Mutations of a nanobody modelled against an archaeal HNH domain-containing protein

The target is an HNH domain-containing protein from an archaeon, and the chain used here may be a single domain of it.

Target sequence: MTLKQSTTQIVNSMIDEYGFLFCQYCNRSDGPLSPPHHIIFKSERPGHPELHNVRNLILLCFECHDKFHGKIKGFTKHGMRKELIVERNLNKLFGD

Starting nanobody (VHH, 112 residues): EVQLVESGGGLVQAGGSLRLSCVASGIDIGLRNMAWYRQPPGNERDWVATIISSFEVEADSVKGRFTVSRDNAKNTLYLQMNSLEPEDTATYYCWDFNRKIWGQGTLVTVSS

Computed backbone of the complex, before any changes:
Amino acid sequence: MTLKQSTTQIVNSMIDEYGFLFCQYCNRSDGPLSPPHHIIFKSERPGHPELHNVRNLILLCFECHDKFHGKIKGFTKHGMRKELIVERNLNKLFGD
Amino acid sequence: EVQLVESGGGLVQAGGSLRLSCVASGIDIGLRNMAWYRQPPGNERDWVATIISSFEVEADSVKGRFTVSRDNAKNTLYLQMNSLEPEDTATYYCWDFNRKIWGQGTLVTVSS
């Protein structure tokens, strides 16, 4: 499944269920969203068939996107990404 | 105060192409999550395509035929429609997810 196909599924699900788009981490709906972000990075699993699975993609507002990329220094150690890996059961999805 | 104005609709034969425009005022379209919807005669509005920052997605029914884009300098959202089918006949609207506003719509009629 391509990144575009998976992003379409995420957007369709939000529109179908809620009627609007929102940040999938902080739930704000009053601002723009960044492009979909991989939770397990391409560099960590190059070429893996599940890289673009909807469970490994998240729509974030720009503030949460900055946290996820470590612009405020914390996500890899204190756990935004680690929480998402556990919460979405991504280790099982990737066969780890 | 905030306005979205669609244009570019018209009558086109099946297999043809059209490009719709949505000119915005009162907002900066480059800072918004924007979408195109369509309303076939006698039916509800259906989602067509969304642009999020620089990333775009289309509904399965129009995948490979329609493309959403924008020109921030002109404050305009576009929908390029190719390989049009009679089932694409509808009034097309642009939508701003953040302000939750609609344009007035532009009618597209696809004849067989």

The site comprises target residues L3, K4, T7, T8, V11, N12, I15 and F62 in helices, and G19 to L21, S29 to P36 and L59 in loops. Numbering runs sequentially along each chain and follows no antibody scheme. Every structure, and every gain, loss or neutral effect, is computed rather than measured. Each round mutates the parent, meaning the best design so far. The first parent is the starting nanobody, which cannot be placed reliably on the target.

In round 1, the predicted outcome of F55->Y for engagement of the target is a loss. The mutation adds a hydroxyl to an aromatic ring in CDR2. Neither version has a dependable binding mode, so contacts cannot explain the difference. The parent stays.

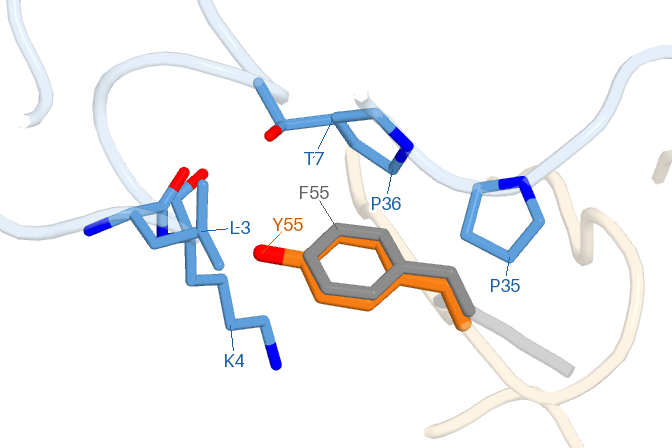
F55->Y with target L3, K4, T7, P35 and P36; in all close-ups the old side chain is gray, the new one orange and the target's residues blue. Only one of the repeated predictions is pictured each time, with dashes for its possible hydrogen bonds; some don't hold up in repeat predictions, and the text doesn't count them.

In round 2, where I52->V is made, the binder's predicted affinity is about preserved. This CDR2 side chain loses one carbon but remains branched and hydrophobic, and the valine rests against target L33. The parent has no reliable contacts to compare, but the similar chemistry may explain the tolerance. The mutation is not carried forward.

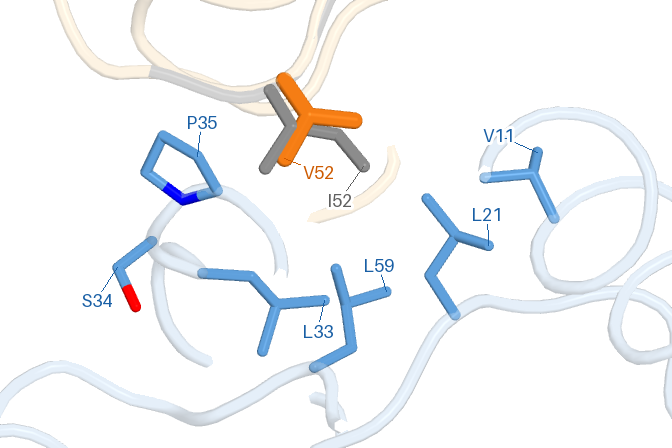
I52->V with target V11, L21, L33, P35 and L59.

Round 3 tests N33->Y/F97->L, and the computed verdict is a loss. A small amide in CDR1 becomes a large phenol, while an aromatic ring in CDR3 becomes an aliphatic branch. The placement remains uncertain, and neither mutation can be singled out. The parent is unchanged.

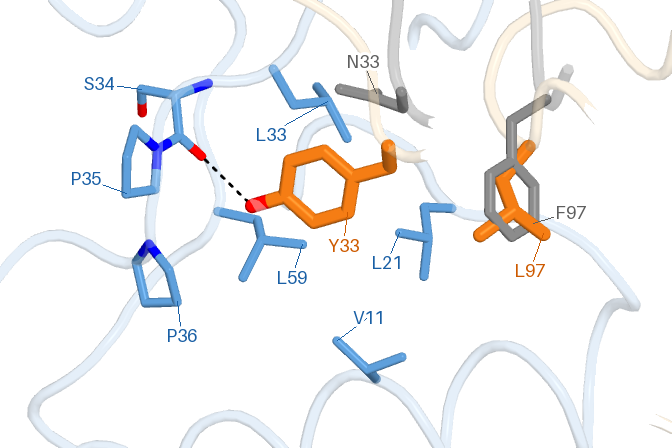
N33->Y/F97->L with target V11, L21, L33, P35 and L59.

Carrying E58->D in round 4, the modelled complex appears more stable than the parent's. The CDR2 residue keeps its negative charge on a side chain one methylene shorter. The nanobody can now be placed, with its D58 grazing target K4 and T8. An acid suits the neighborhood of a lysine, although such light contact does not explain the gain. This variant becomes the parent.

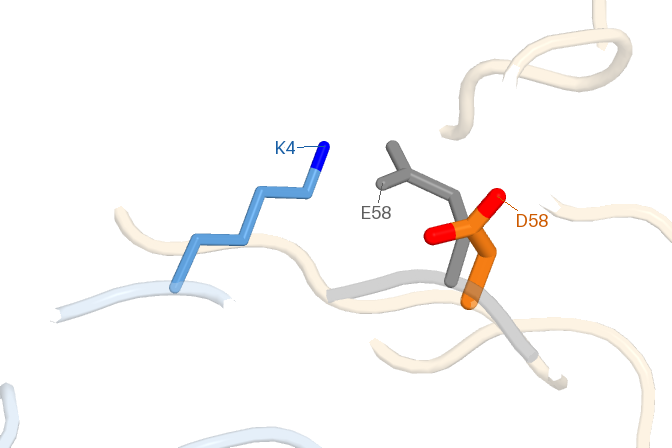
E58->D with target K4.

If we introduce I52->S in round 5, the prediction is looser binding. Binder I52 lies against target L21 and L33, whereas serine gives up that packing and hydrogen-bonds to the backbone of target L33. Its neighbors rearrange: binder N33 loses its bond to that backbone and S53 gains one, S53 moves from target P35 to F62, and binder F55 moves from target L3 to L33. Together with the tolerated valine, this suggests that the leucines need a hydrophobic partner and that new hydrogen bonds do not compensate. The parent keeps I52.

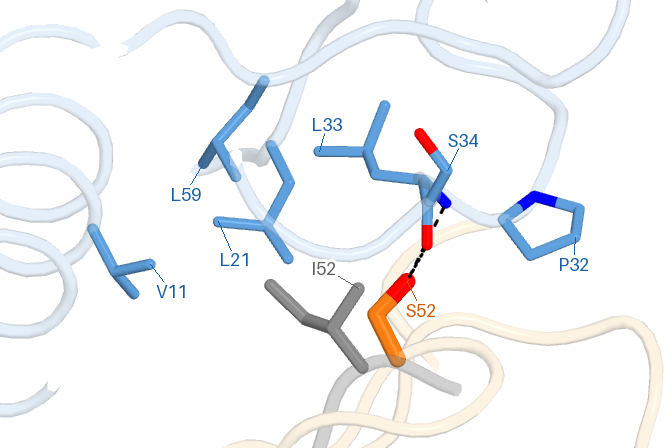
I52->S with target V11, L21, P32, L33 and L59.

With S54->R/F97->Y in round 6, the binder is predicted to rank far below the parent. In the parent, S54 of CDR2 only brushes target P35, while F97 sits against target I15, F20 and L21. The double mutant has no reliable placement. A hydroxyl may be unwelcome on that hydrophobic patch, or a long, charged arginine may not fit near the proline, but the two are not tested apart. Both are discarded.

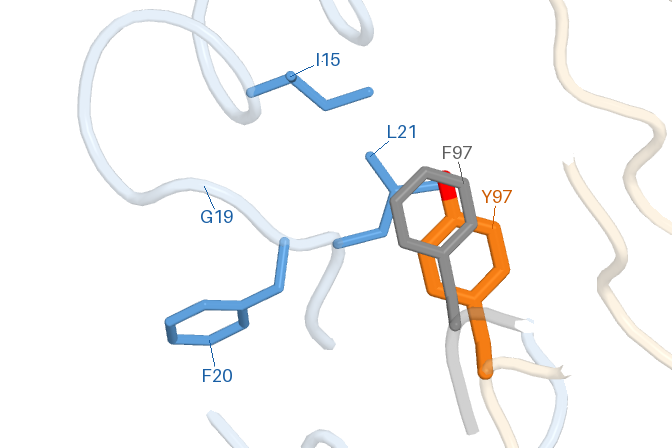
F97->Y with target I15, G19, F20 and L21.

In round 7, the predicted outcome of N33->D for engagement of the target is a large improvement. Binder N33 hydrogen-bonds to the backbone of target G31 and L33 and leans on the latter residue. Aspartate keeps both interactions with target L33, drops the bond to G31 and adds packing against target P32. A carboxylate of nearly the same size as the amide may seat better along this loop, but the modest change in contacts does not account for so large an effect. D33 joins D58 in the new parent.

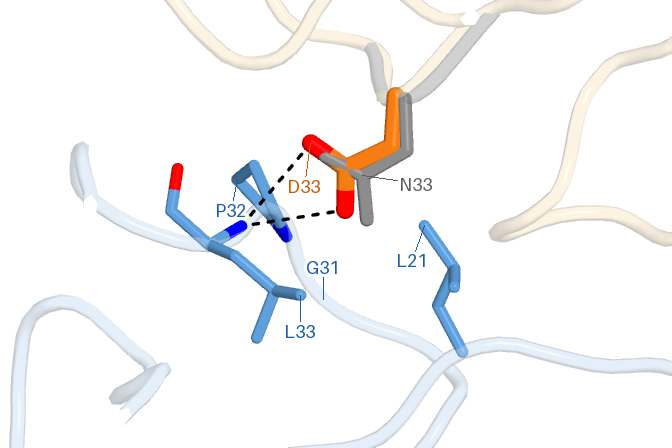
N33->D with target L21, G31, P32 and L33.

In round 8, where the reversion D58->E is made, predicted affinity slips. Binder D58 by now forms a salt bridge with target K4. Glutamate forms one too, but the bridge from binder E56 to the same lysine disappears. The shorter acid may leave room for both carboxylates to share K4, which agrees with the preference in round 4. D58 is retained.

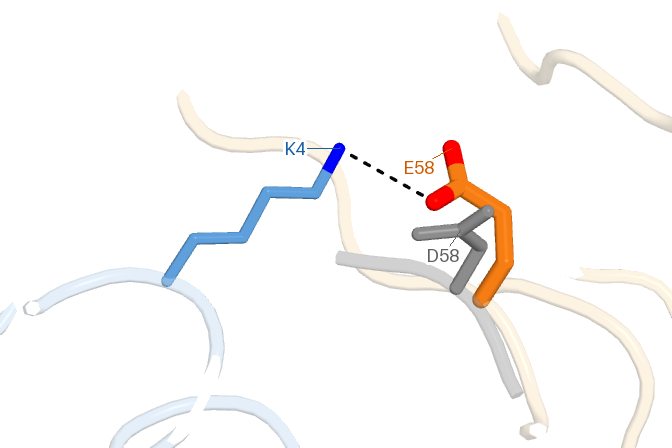
D58->E with target K4.

Round 9 tests R32->N/N98->I, and the computed verdict is a gain. In CDR1, binder R32 has only a glancing contact with target D30, and asparagine has an equally faint one with target P32. In CDR3, binder N98 lies against target D30 and G31 and hydrogen-bonds to the G31 backbone, while isoleucine keeps the packing without the bond. Elsewhere, binder L31 reaches target F62, binder D33 reaches target L21 and binder T50 reaches target V11, although binder K100 loses a hydrogen bond to target S29. Broader nonpolar contact plausibly outweighs the lost bonds, but the credit cannot be divided between the mutations. Both pass into the parent.

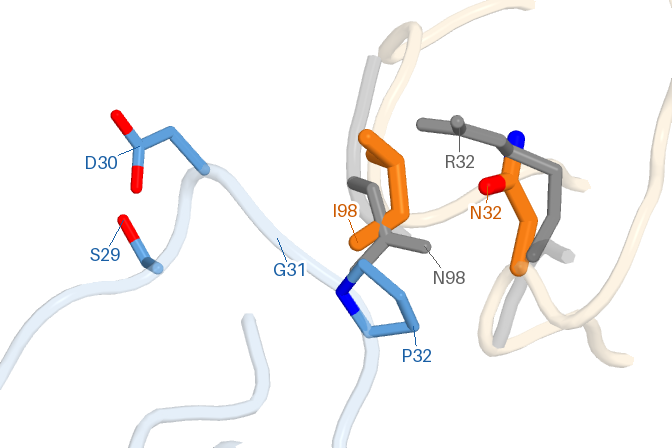
R32->N/N98->I with target S29, D30, G31 and P32.

Carrying F97->L in round 10, the modelled complex appears far less stable than the parent's. Leucine leaves the patch of target I15, F20 and L21 and merely skims target S29. Binder I98 picks up target P32 and binder K100 bonds to the backbone of target S29, but binder L31 parts from target F62, and binder D33 no longer packs against either target leucine. Hydrophobicity alone is evidently insufficient, and the broad, flat ring probably anchors CDR3. Earlier losses involving leucine or tyrosine here fit that reading, though each includes a second mutation. F97 stays.

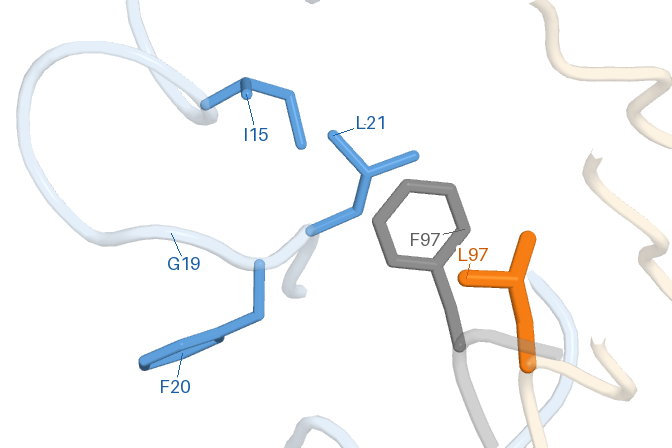
F97->L with target I15, G19, F20 and L21.

If we introduce L31->I/V57->Y in round 11, the prediction is much looser binding. In CDR1, isoleucine gives up the leucine's contact with target F62 and just grazes target P32. In CDR2, tyrosine meets the same target residues as valine, namely T7, T8 and V11. Binder W47, I52 and F55 lose target T8, L59 and L3, respectively, while F55 gains target P35 and binder K100 bonds to the target S29 backbone. The bulky ring may push the nanobody off the helix, or the altered branching at binder position 31 may be responsible. Neither mutation is kept.

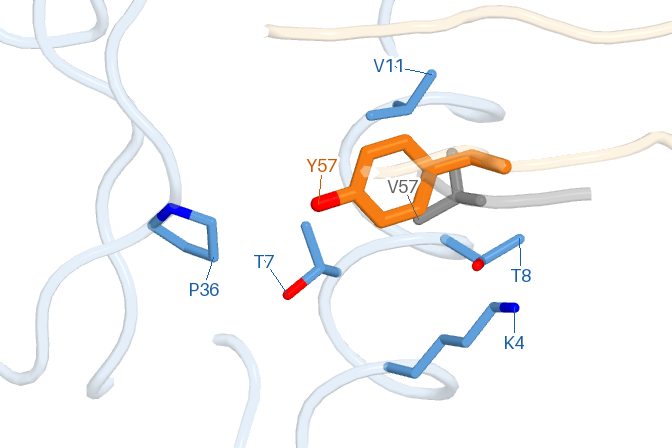
V57->Y with target K4, T7, T8, V11 and P36.

With D33->E/F55->W in round 12, the binder is predicted to rank far below the parent. Glutamate preserves the aspartate's packing against target L21 and L33 and its backbone hydrogen bond, and both it and binder L31 gain contact with target P32. Binder F55 spans target L3, K4, T7 and P36, whereas tryptophan retains only L3 and P36. A poor fit of the larger ring is one possibility, but strain from the longer acid cannot be excluded. The parent stands.

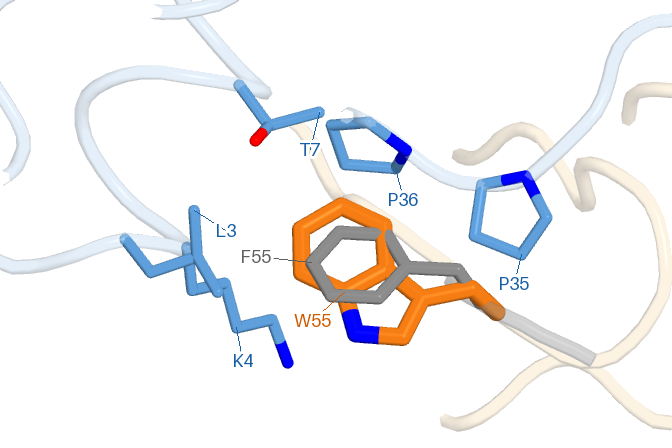
F55->W with target L3, K4, T7, P35 and P36.

In round 13, the predicted outcome of S53->G/F55->V for engagement of the target is a large loss. Binder S53 in CDR2 rests on target P35, while glycine makes no lasting contact. Valine touches P35 but abandons the phenylalanine's partners, target L3, K4, T7 and P36. A new bond from binder K100 to the target S29 backbone does not rescue the design. Both mutations remove packing, and glycine may also loosen the loop, so either could contribute. Neither is adopted.

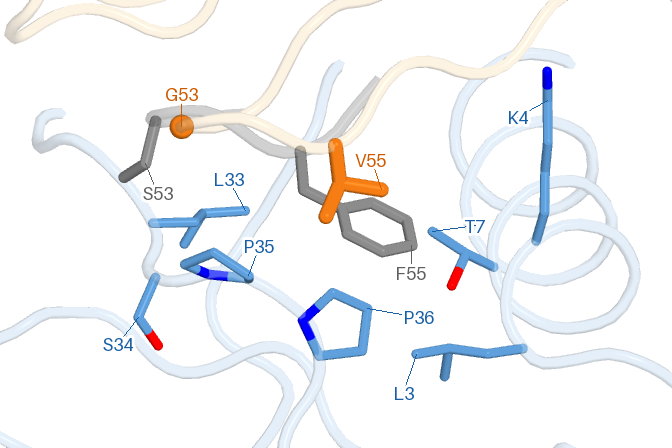
S53->G/F55->V with target L3, K4, T7, P35 and P36.

In round 14, where S53->G/I98->T is made, predicted affinity drops sharply. Glycine again loses target P35, and threonine trades the isoleucine's packing on target D30 and G31 for faint contact with those residues and P32. Binder L31, D33 and T50 also lose their packing against target F62, L33 and V11, respectively. The interface seems to loosen well beyond the mutated positions, and the parent is retained.

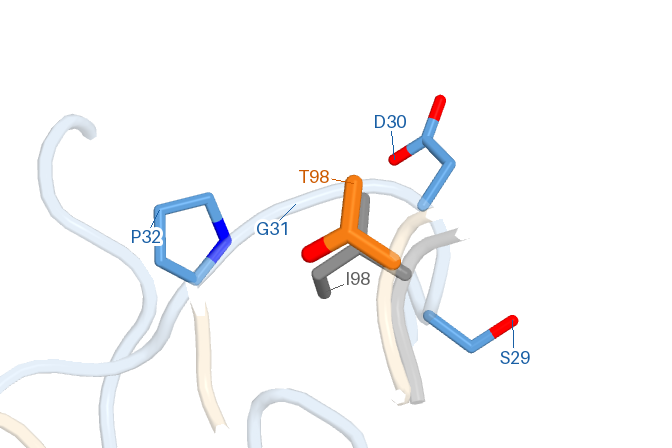
I98->T with target S29, D30, G31 and P32.

Round 15 tests I98->T alone, and the computed verdict is a large loss. Threonine makes only slight contact with target D30, and binder L31 and D33 again lose their packing against target F62 and L33. This mutation could thus account for round 14 by itself, leaving the cost of S53->G unknown. Threonine is branched like isoleucine but smaller and polar, so nonpolar bulk probably helps hold the binder against this loop. I98 stays.

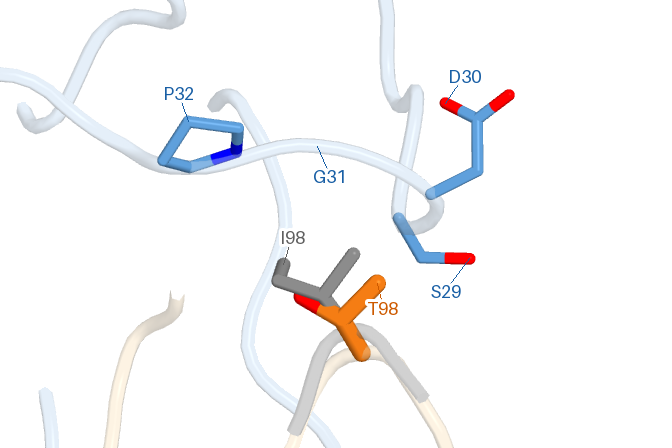
I98->T with target S29, D30, G31 and P32.

Carrying D33->N/D58->E in round 16, the modelled complex appears far less stable than the parent's. Asparagine bonds to the backbone of target G31 as well as L33, but exchanges packing on target L21 and L33 for target P32. Binder E58 still forms the salt bridge with target K4. Binder I98 gains target P32, while binder L31 and T50 lose target F62 and V11. Each reversion undoes an individually favorable mutation, so both probably contribute, and neither is kept.

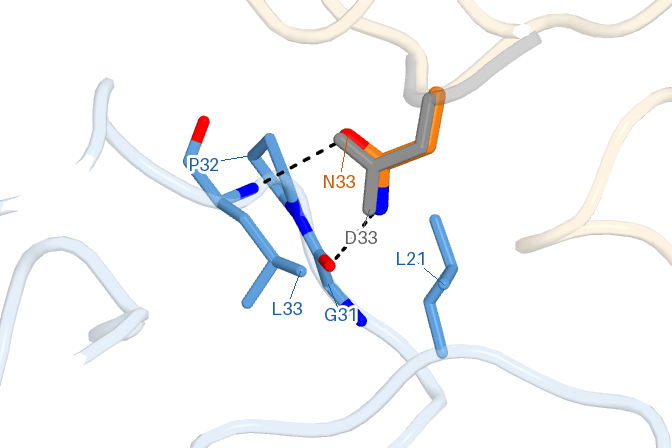
D33->N with target L21, G31, P32 and L33.

The best design overall is that of round 9, which carries R32->N/N33->D/E58->D/N98->I. It is predicted to bind far better than the starting nanobody, and its interface is modelled with confidence.

Final sequence: EVQLVESGGGLVQAGGSLRLSCVASGIDIGLNDMAWYRQPPGNERDWVATIISSFEVDADSVKGRFTVSRDNAKNTLYLQMNSLEPEDTATYYCWDFIRKIWGQGTLVTVSS

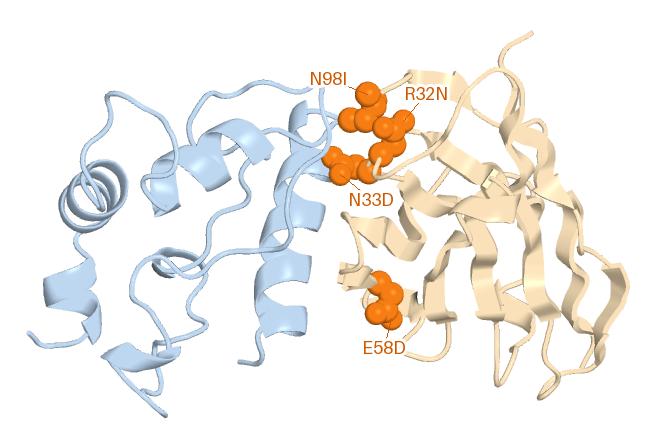
The whole final complex, with the target pale blue, the binder pale orange and the side chains that differ from the start as orange spheres.

For this target, the predictions favor a largely hydrophobic interface supported by short acids. Binder position 97 needs phenylalanine against target I15, F20 and L21. Position 52 needs a branched hydrophobe, with isoleucine reaching target L21, L33 and L59, and position 98 favors isoleucine against target D30 and G31. Phenylalanine at binder position 55 covers target L3, K4, T7 and P36, and every variant replacing it ranks lower. Aspartate is preferred at binder position 33, along the backbone of target L33, and at 58, opposite target K4.

Binder W47, from the framework, lies along target T8, V11, N12 and I15. Binder T50 and V57 also meet that helix, binder L31 meets target F62, and binder S53 meets target P35, but none of these is mutated alone, so their requirements are less certain. The predictions argue against small polar residues at binder positions 52 and 98, swapping either phenylalanine, returning to asparagine at 33 or glutamate at 58, and giving up nonpolar packing for an extra backbone hydrogen bond.